Interviewer: A phenylalanine on a strand, beside a leucine, marks this site on the Miro domain of Mitochondrial Rho GTPase 1 from Schizosaccharomyces pombe.

The target sequence is: RNVFLCFVVGSKSCGKTALLSSFINNNTNRLTPNTVVNSVEFQSTQRYLVLSEIGETDLDILAEPKSLEACDILCLLYDSSNPNSFSFIANLLNLYPDLQKIPCVFAATKADLDRQQQRYPVQPDEFTKQLGLPSPTHISTAAIWNTSKEFFIQLAESAQY

The starting minibinder, 90 residues long, is: SEDQELSDDDFNSDSDDFEGDDDDRDYWIIFRFLFGQAKNLKEFISNFIKALKDLKVSADRIRRLIGMMFKKNPEIKSKVLKRVEKEVLN

Modelled complex:
């Protein structure tokens, strides 16, 4: 496999657009307003990772069989400083259970701010444990341009499984 | 003419046509996604050309993919190929 498609999903203002922008350095890597592409070095080989931001007005894509077939990996974002942001992605997984068939990575953005307990019956670490997934990866908003590289490699590694 | 609306039947959804080369299938899946998101042929062509450049798709692969993607719609195939030859291949 040479090209992987990742849907980036999360509530408004959780950092989806900033994450996509940190993955590219100029307009030549932007395919559409919500879709970007760049190479990732994985196991000494260059691969392409395509990130498509799924905004709150585009959630119907998550119910479309052809779109889900195209998706190799879900990136599920919440804002660690916003106590209402995790419930958004947790509720989406409950509403669209077919998403649980796709490899996914949970990530908590704004790790440089004060972490808030999430207003959801199960905290994110326990939620991911119950799904048999690694704990959410924490991403600093302030250093996103330079510290995100390892996260994009993680996405590509997770898509391969 | 490129303002024409797209229907799912305009794009080849037969995955068997792309199974002979794993990379062809990878590109086909991405381009099918771009095709499904485009409002019309003009938008698809614009996004497709950007993707071909950013993914650094070789000329021979580009021609093969366009032929397979639009084999059931020669009019769209011709329009897409004409734009790609002008803006990507030469």
């Amino acid at each position: 496999r040479n090209v992987f498609l990742c849907f980036v999903v999360g509530s408004k203002s959780c950092g989806k657009t900033a994450l996509l922008s940190s993955f590219i350095n100029n307009n030549t890597n932007r395919l559409t307003p919500n879709t970007v592409v760049n190479s990732v070095e994985f196991q000494s080989t260059q691969r392409y990772l395509v990130l498509s931001e799924i905004g709150e007005t585009d959630l119907d894509i998550l119910a479309e069989p052809k779109s889900l077939e195209a998706c190799d990996i879900l990136c599920l974002l919440y804002d660690s400083s916003n106590p209402n942001s995790f419930s958004f992605i947790a509720n989406l997984l409950n509403l669209y259970p077919d998403l649980q068939k796709i490899p996914c990575v949970f990530a908590a953005t704004k790790a440089d701010l004060d972490r808030q307990q999430q207003r959801y019956p199960v905290q994110p670490d326990e939620f991911t444990k119950q799904l048999g997934l690694p704990s959410p990866t924490h991403i600093s908003t302030a250093a996103i341009w330079n510290t995100s590289k390892e996260f994009f490699i993680q996405l590509a590694e997770s898509a391969q499984y | 003419s490129e303002d024409q609306e797209l229907s799912d039947d305009d794009f080849n959804s037969d995955s068997d046509d792309f199974e002979g080369d794993d990379d062809d299938r990878d590109y086909w899946i991405i381009f099918r996604f771009l095709f499904g998101q485009a409002k019309n042929l003009k938008e698809f062509i614009s996004n497709f050309i950007k993707a071909l450049k950013d993914l650094k798709v070789s000329a021979d692969r580009i021609r093969r993919l366009i032929g397979m993607m639009f084999k059931k719609n020669p009019e769209i195939k011709s329009k897409v190929l004409k734009r790609v030859e002008k803006e990507v291949l030469n």

What are your answers based on?

Designer: Every structure and binding outcome here is a computational prediction, with nothing measured.

Interviewer: The first trial changes binder glycine 36 to leucine, in helix 1, where it has no stable target contact. Does that leave affinity intact?

Designer: Yes, predicted affinity is intact. The leucine rests against target Lys66, and binder Phe33 reaches target Ser67, but these contacts seem to add little. The start remains the running best.

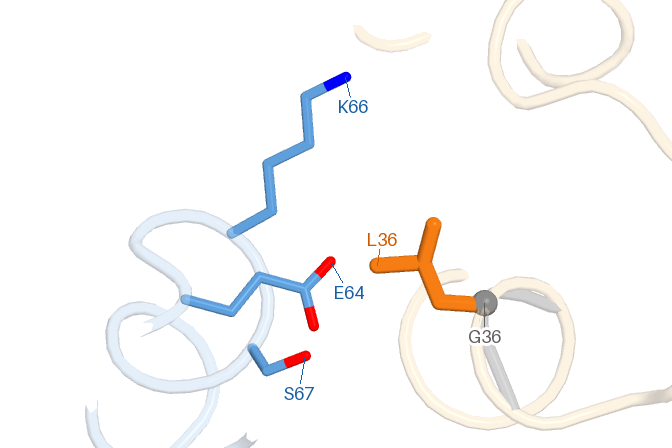
Glycine 36 to leucine, with the old residue in gray, the new in orange, and target Glu64, Lys66 and Ser67 in blue. Here and below, any dashes link polar atoms that lie close in one sampled model; the discussion ignores those that don't recur across predictions.

Interviewer: In helix 1, Phe33 lies against target Leu5, Phe7 and Ser52, while Gln37 grazes target Ile61. Phenylalanine 33 to leucine with glutamine 37 to tyrosine: good idea or bad idea?

Designer: Bad idea; predicted binding drops sharply, and the pair is discarded. No reliable bound arrangement emerges. Losing the ring may leave a hydrophobic patch poorly covered, or tyrosine may crowd its edge.

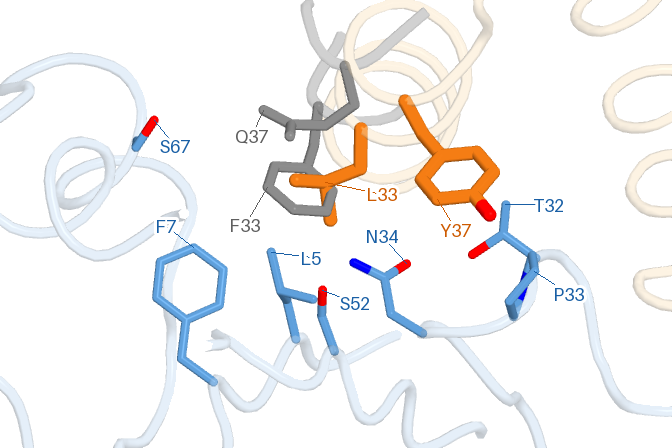
Phenylalanine 33 to leucine and glutamine 37 to tyrosine, with target Leu5, Phe7, Thr32 and Ser52.

Interviewer: Should I expect glycine 20 to serine, in a binder loop with no lasting target contact, to leave binding intact or change it?

Designer: Expect it to leave binding intact. Serine finds no steady partner either, and a new hydrogen bond from binder Ser13 to target Lys66 brings no evident benefit. Glycine stays.

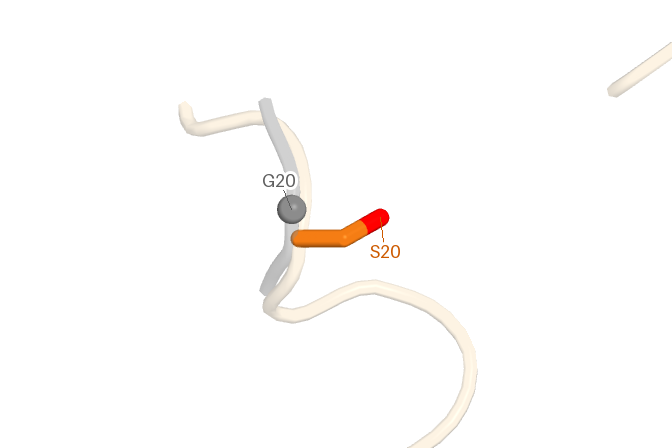
Glycine 20 to serine, with no target residue near enough to show.

Interviewer: Lys50 and Ala51, in binder helix 2, both touch target Leu31. Will the target be bound less tightly after lysine 50 to leucine and alanine 51 to tryptophan?

Designer: Yes, far less tightly in the prediction, so neither is kept. The binder cannot be placed with confidence. Tryptophan may be too bulky for alanine's space, though the lysine edit could also contribute.

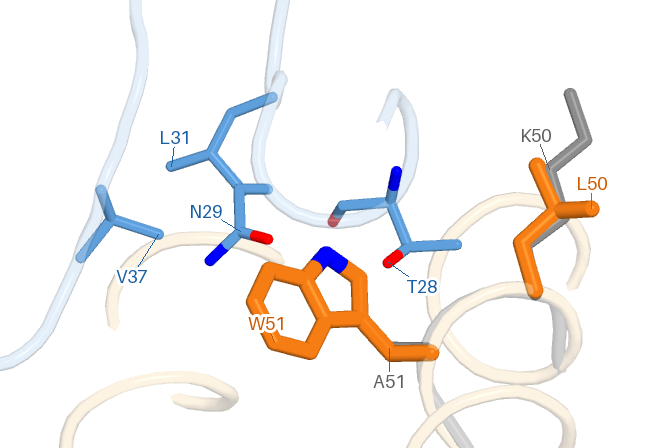
Lysine 50 to leucine and alanine 51 to tryptophan, with the old binder overlaid on the new pose, near target Thr28, Asn29, Leu31 and Val37.

Interviewer: Binder Ala59, in helix 3, has no regular target partner. Will alanine 59 to serine let the binder engage more strongly?

Designer: No, about as strongly, as modelled, and alanine stays. Serine also lacks a partner. Binder Leu34 gains contact with target Leu31 while binder Arg32 loses its salt bridge to target Glu69, perhaps an even trade.

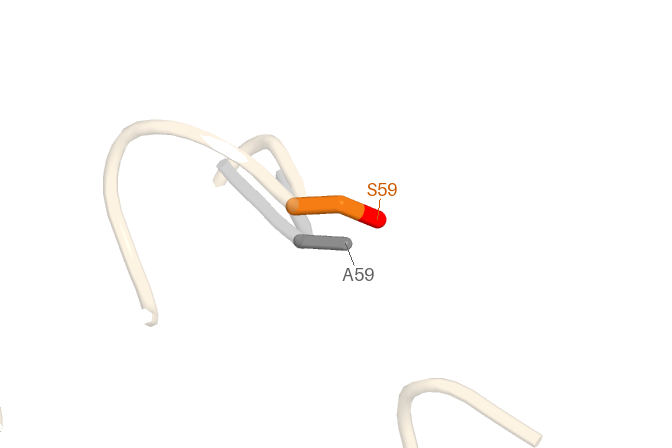
Alanine 59 to serine, with no target residue within drawing range.

Interviewer: Binder Phe33 covers target Leu5, Phe7 and Ser52, and Asp54, in binder helix 2, meets target Val37. Does phenylalanine 33 to isoleucine with aspartate 54 to methionine leave affinity intact?

Designer: No, predicted affinity drops, and both are set aside. Methionine touches target Thr28, Asn29, Leu31 and Val37, with a backbone hydrogen bond to Tyr48. Isoleucine loses target Ser52, however, while helix 1 loses hydrogen bonds to target Asn2, and binder Ile30 leaves target Leu5. Removing the ring may unsettle that helix, but neither edit is tested alone.

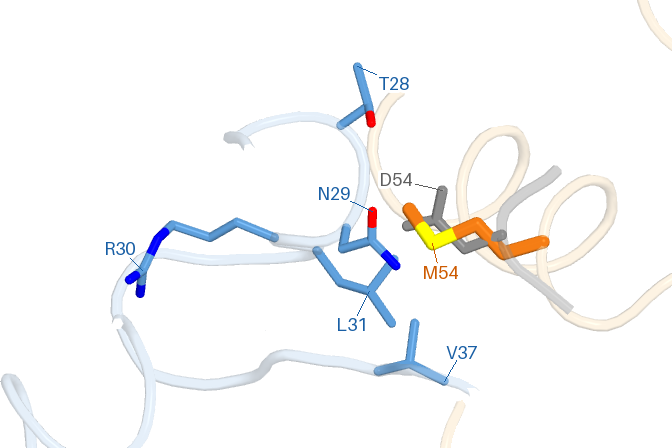
Aspartate 54 to methionine, with target Thr28, Asn29, Leu31 and Val37.

Interviewer: Binder Asp26, in helix 1, touches target Arg1 and Val3, forms a salt bridge with that arginine, and hydrogen-bonds to the target backbone at Asn2 and Val3. Binder Asp54 meets target Val37. Aspartate 26 to serine with aspartate 54 to valine: good idea or bad?

Designer: Good idea; predicted affinity rises greatly, and this becomes the running best. Serine makes only a hydrogen bond to target Arg1, valine sits against target Val37, and binder Leu55 loses target Val3. The contacts alone don't explain the gain. Plausibly, valine avoids the cost of stripping water from a charge beside a hydrophobic side chain, but this trial cannot divide the credit.

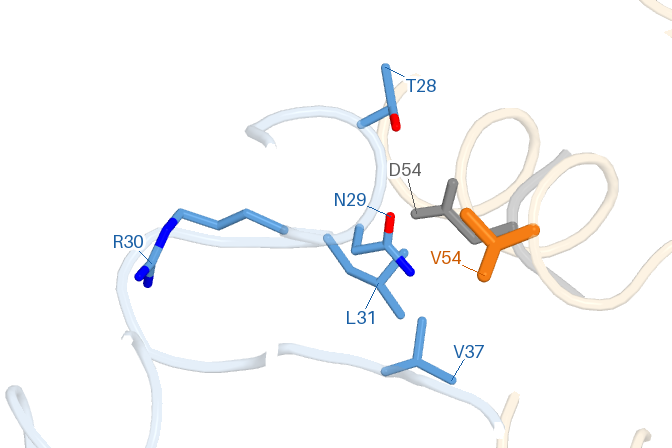
Aspartate 54 to valine, with target Thr28, Asn29, Leu31 and Val37.

Interviewer: On this new background, binder Gly36 still has no stable contact. Should I expect glycine 36 to leucine to change binding here?

Designer: Expect binding to stay intact, so glycine remains. Leucine only brushes target Glu64, Lys66 and Ser67, a polar surface that probably offers it little. Binder Arg25 pairs with target Glu69, but binder Asp8 approaches the like charge of target Glu64.

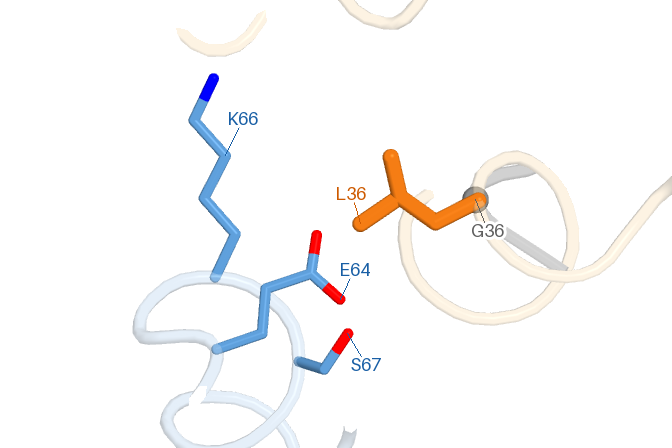
Glycine 36 to leucine, beside target Glu64, Lys66 and Ser67.

Interviewer: Binder Ile30, in helix 1, rests on target Val3 and Leu5. Will the target be bound less tightly after isoleucine 30 to leucine?

Designer: No, slightly more tightly by prediction, and the edit joins the running best. Leucine contacts target Val50 instead. Branching farther from the backbone may suit this hydrophobic strand surface a little better.

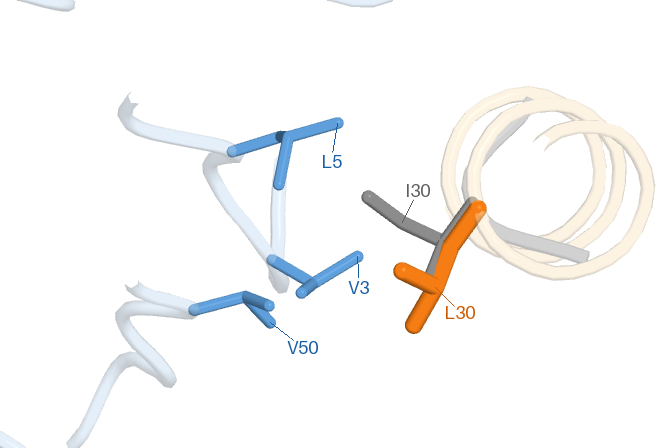
Isoleucine 30 to leucine, with target Val3, Leu5 and Val50.

Interviewer: Binder Leu55, in helix 2, leans on target Tyr48, which the adjoining loop's Lys56 just skims. Will leucine 55 to isoleucine with lysine 56 to asparagine strengthen engagement?

Designer: No, computed binding is about as strong, and neither carries forward. Isoleucine still meets target Tyr48, adding a backbone hydrogen bond, and asparagine remains peripheral. Either hydrophobic side chain seems adequate against that ring.

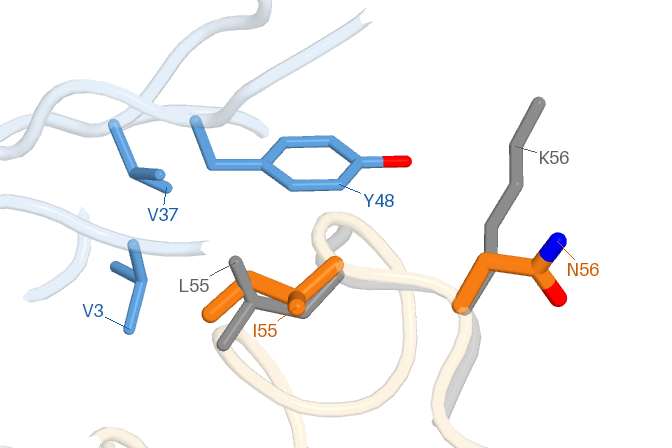
Leucine 55 to isoleucine and lysine 56 to asparagine, with target Val3, Val37 and Tyr48.

Interviewer: Binder Gln37 now lightly contacts target Thr32, Thr35, Ser52 and Ile61. Does glutamine 37 to arginine leave affinity intact?

Designer: Yes, modelled affinity is intact, and glutamine stays. Arginine lies against target Ile61 and forms a salt bridge with target Asp58, while binder Asp8 pairs with target Lys66. Competition from water may make these bridges worth little.

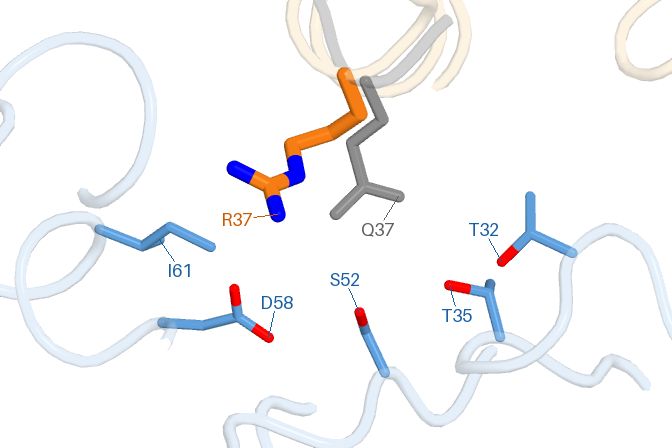
Glutamine 37 to arginine, with target Thr32, Thr35, Ser52, Asp58 and Ile61.

Interviewer: Binder Val54 now touches target Asn29 and Val37. Valine 54 to isoleucine: good idea or bad?

Designer: Neither, really. Predicted binding holds steady, and valine is retained. Isoleucine has the same partners, so its extra carbon apparently adds nothing useful.

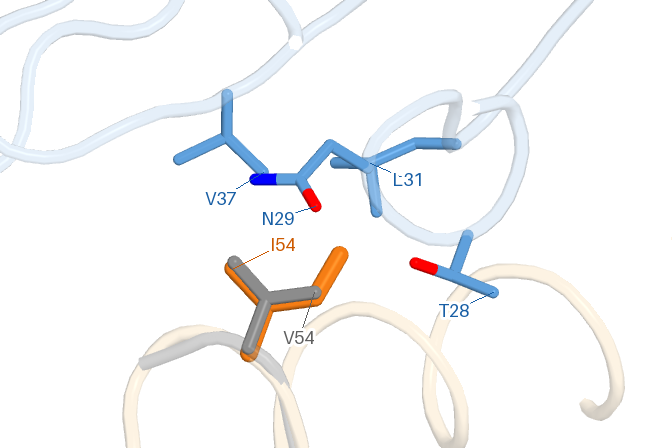
Valine 54 to isoleucine, with target Thr28, Asn29, Leu31 and Val37.

Interviewer: Should I expect valine 54 to aspartate, at that same spot against target Asn29 and Val37, to leave binding intact or change it?

Designer: Expect a change for the worse, so valine stays. Aspartate keeps target Val37 but loses Asn29. This reversal isolates position 54, suggesting that an uncharged, hydrophobic side chain supplies at least part of the earlier paired gain.

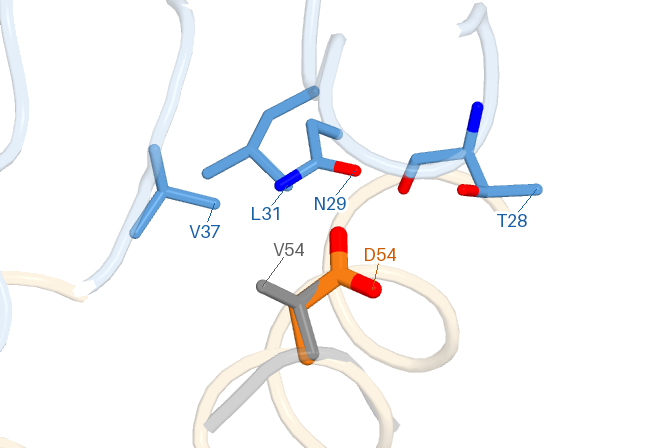
Valine 54 to aspartate, with target Thr28, Asn29, Leu31 and Val37.

Interviewer: Binder Ile29, in helix 1, contacts target Ala70. Will the target be held less tightly after isoleucine 29 to leucine?

Designer: No, slightly more tightly, as computed, making this the running best. Leucine spans target Glu69 and Ala70. Binder Arg25 gains a salt bridge to target Glu69, binder Leu30 reaches target Leu5, and binder Arg32 hydrogen-bonds to the backbone of target Lys66. The helix may seat a little better.

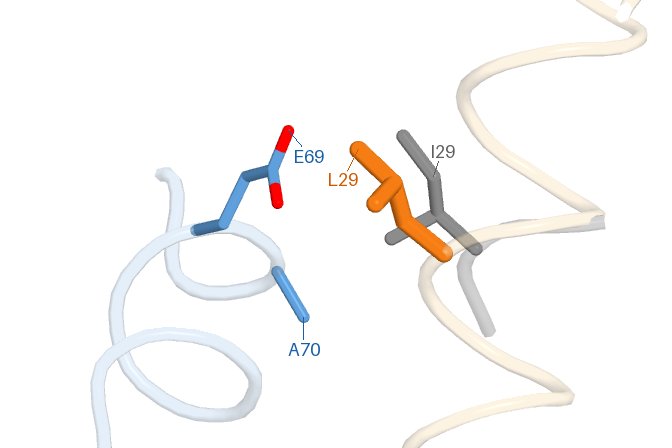
Isoleucine 29 to leucine, with target Glu69 and Ala70.

Interviewer: Besides engaging target Lys66, Arg32 in helix 1 forms a salt bridge with target Glu69. Binder Asn47, in helix 2, grazes target Leu31 and Thr32. Will arginine 32 to glutamine with asparagine 47 to leucine let the binder engage more strongly?

Designer: No, about as strongly in the prediction, and neither is adopted. Glutamine still touches target Lys66 but loses the hydrogen bond and salt bridge, while leucine stays marginal. New contacts from binder Lys50 to target Asn27 and Thr28 may compensate, or the bridge may matter little.

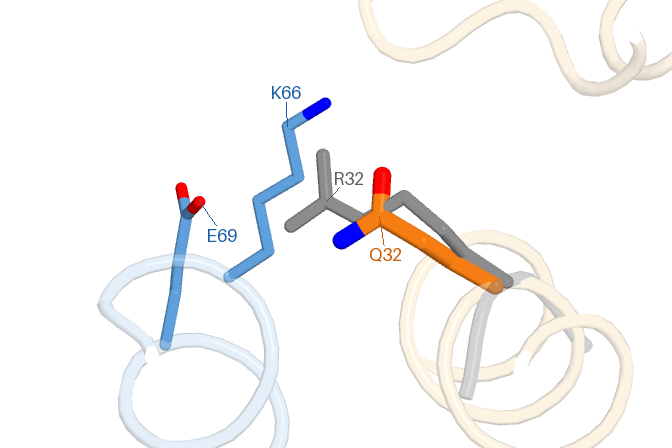
Arginine 32 to glutamine, with target Lys66 and Glu69.

Interviewer: Which design is best overall?

Designer: The one carrying aspartate 26 to serine, isoleucine 29 to leucine, isoleucine 30 to leucine and aspartate 54 to valine. Its predicted binding is far better than the start's, with a confidently modelled interface.

Its sequence is: SEDQELSDDDFNSDSDDFEGDDDDRSYWLLFRFLFGQAKNLKEFISNFIKALKVLKVSADRIRRLIGMMFKKNPEIKSKVLKRVEKEVLN

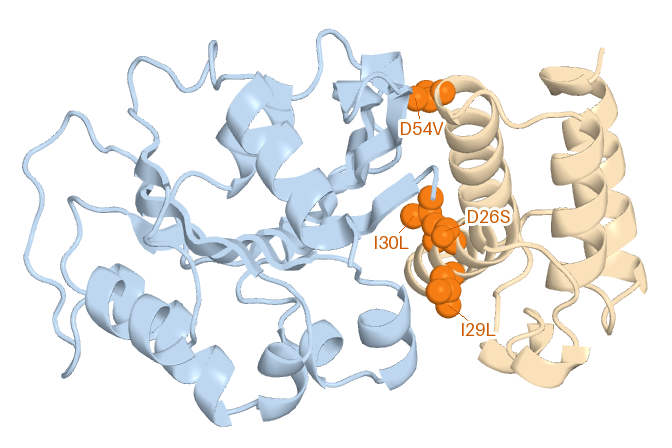
The whole final complex, with the target pale blue, the binder pale orange, and side chains that differ from the start as orange spheres.

Interviewer: So what does this target want from a binder?

Designer: The predictions favor well-fitted hydrophobic side chains on two helices. Binder helix 1 offers the Phe33 ring to target Leu5, Phe7 and Ser52. Leucine is slightly preferred to isoleucine at binder position 30, against target Leu5 and Val50, and at 29, against target Glu69 and Ala70. A small polar serine at 26 serves beside target Arg1, though its own contribution is unresolved.

On helix 2, they favor valine or isoleucine at 54, against target Asn29 and Val37, and accept leucine or isoleucine at 55, against target Tyr48. Extra salt bridges around the edge show little predicted benefit in themselves.

The clearest thing to avoid is aspartate at binder position 54. The predictions also caution against replacing Phe33 with a smaller aliphatic residue, or disturbing binder Lys50 and the small Ala51 beside target Leu31, though both warnings rest on paired edits.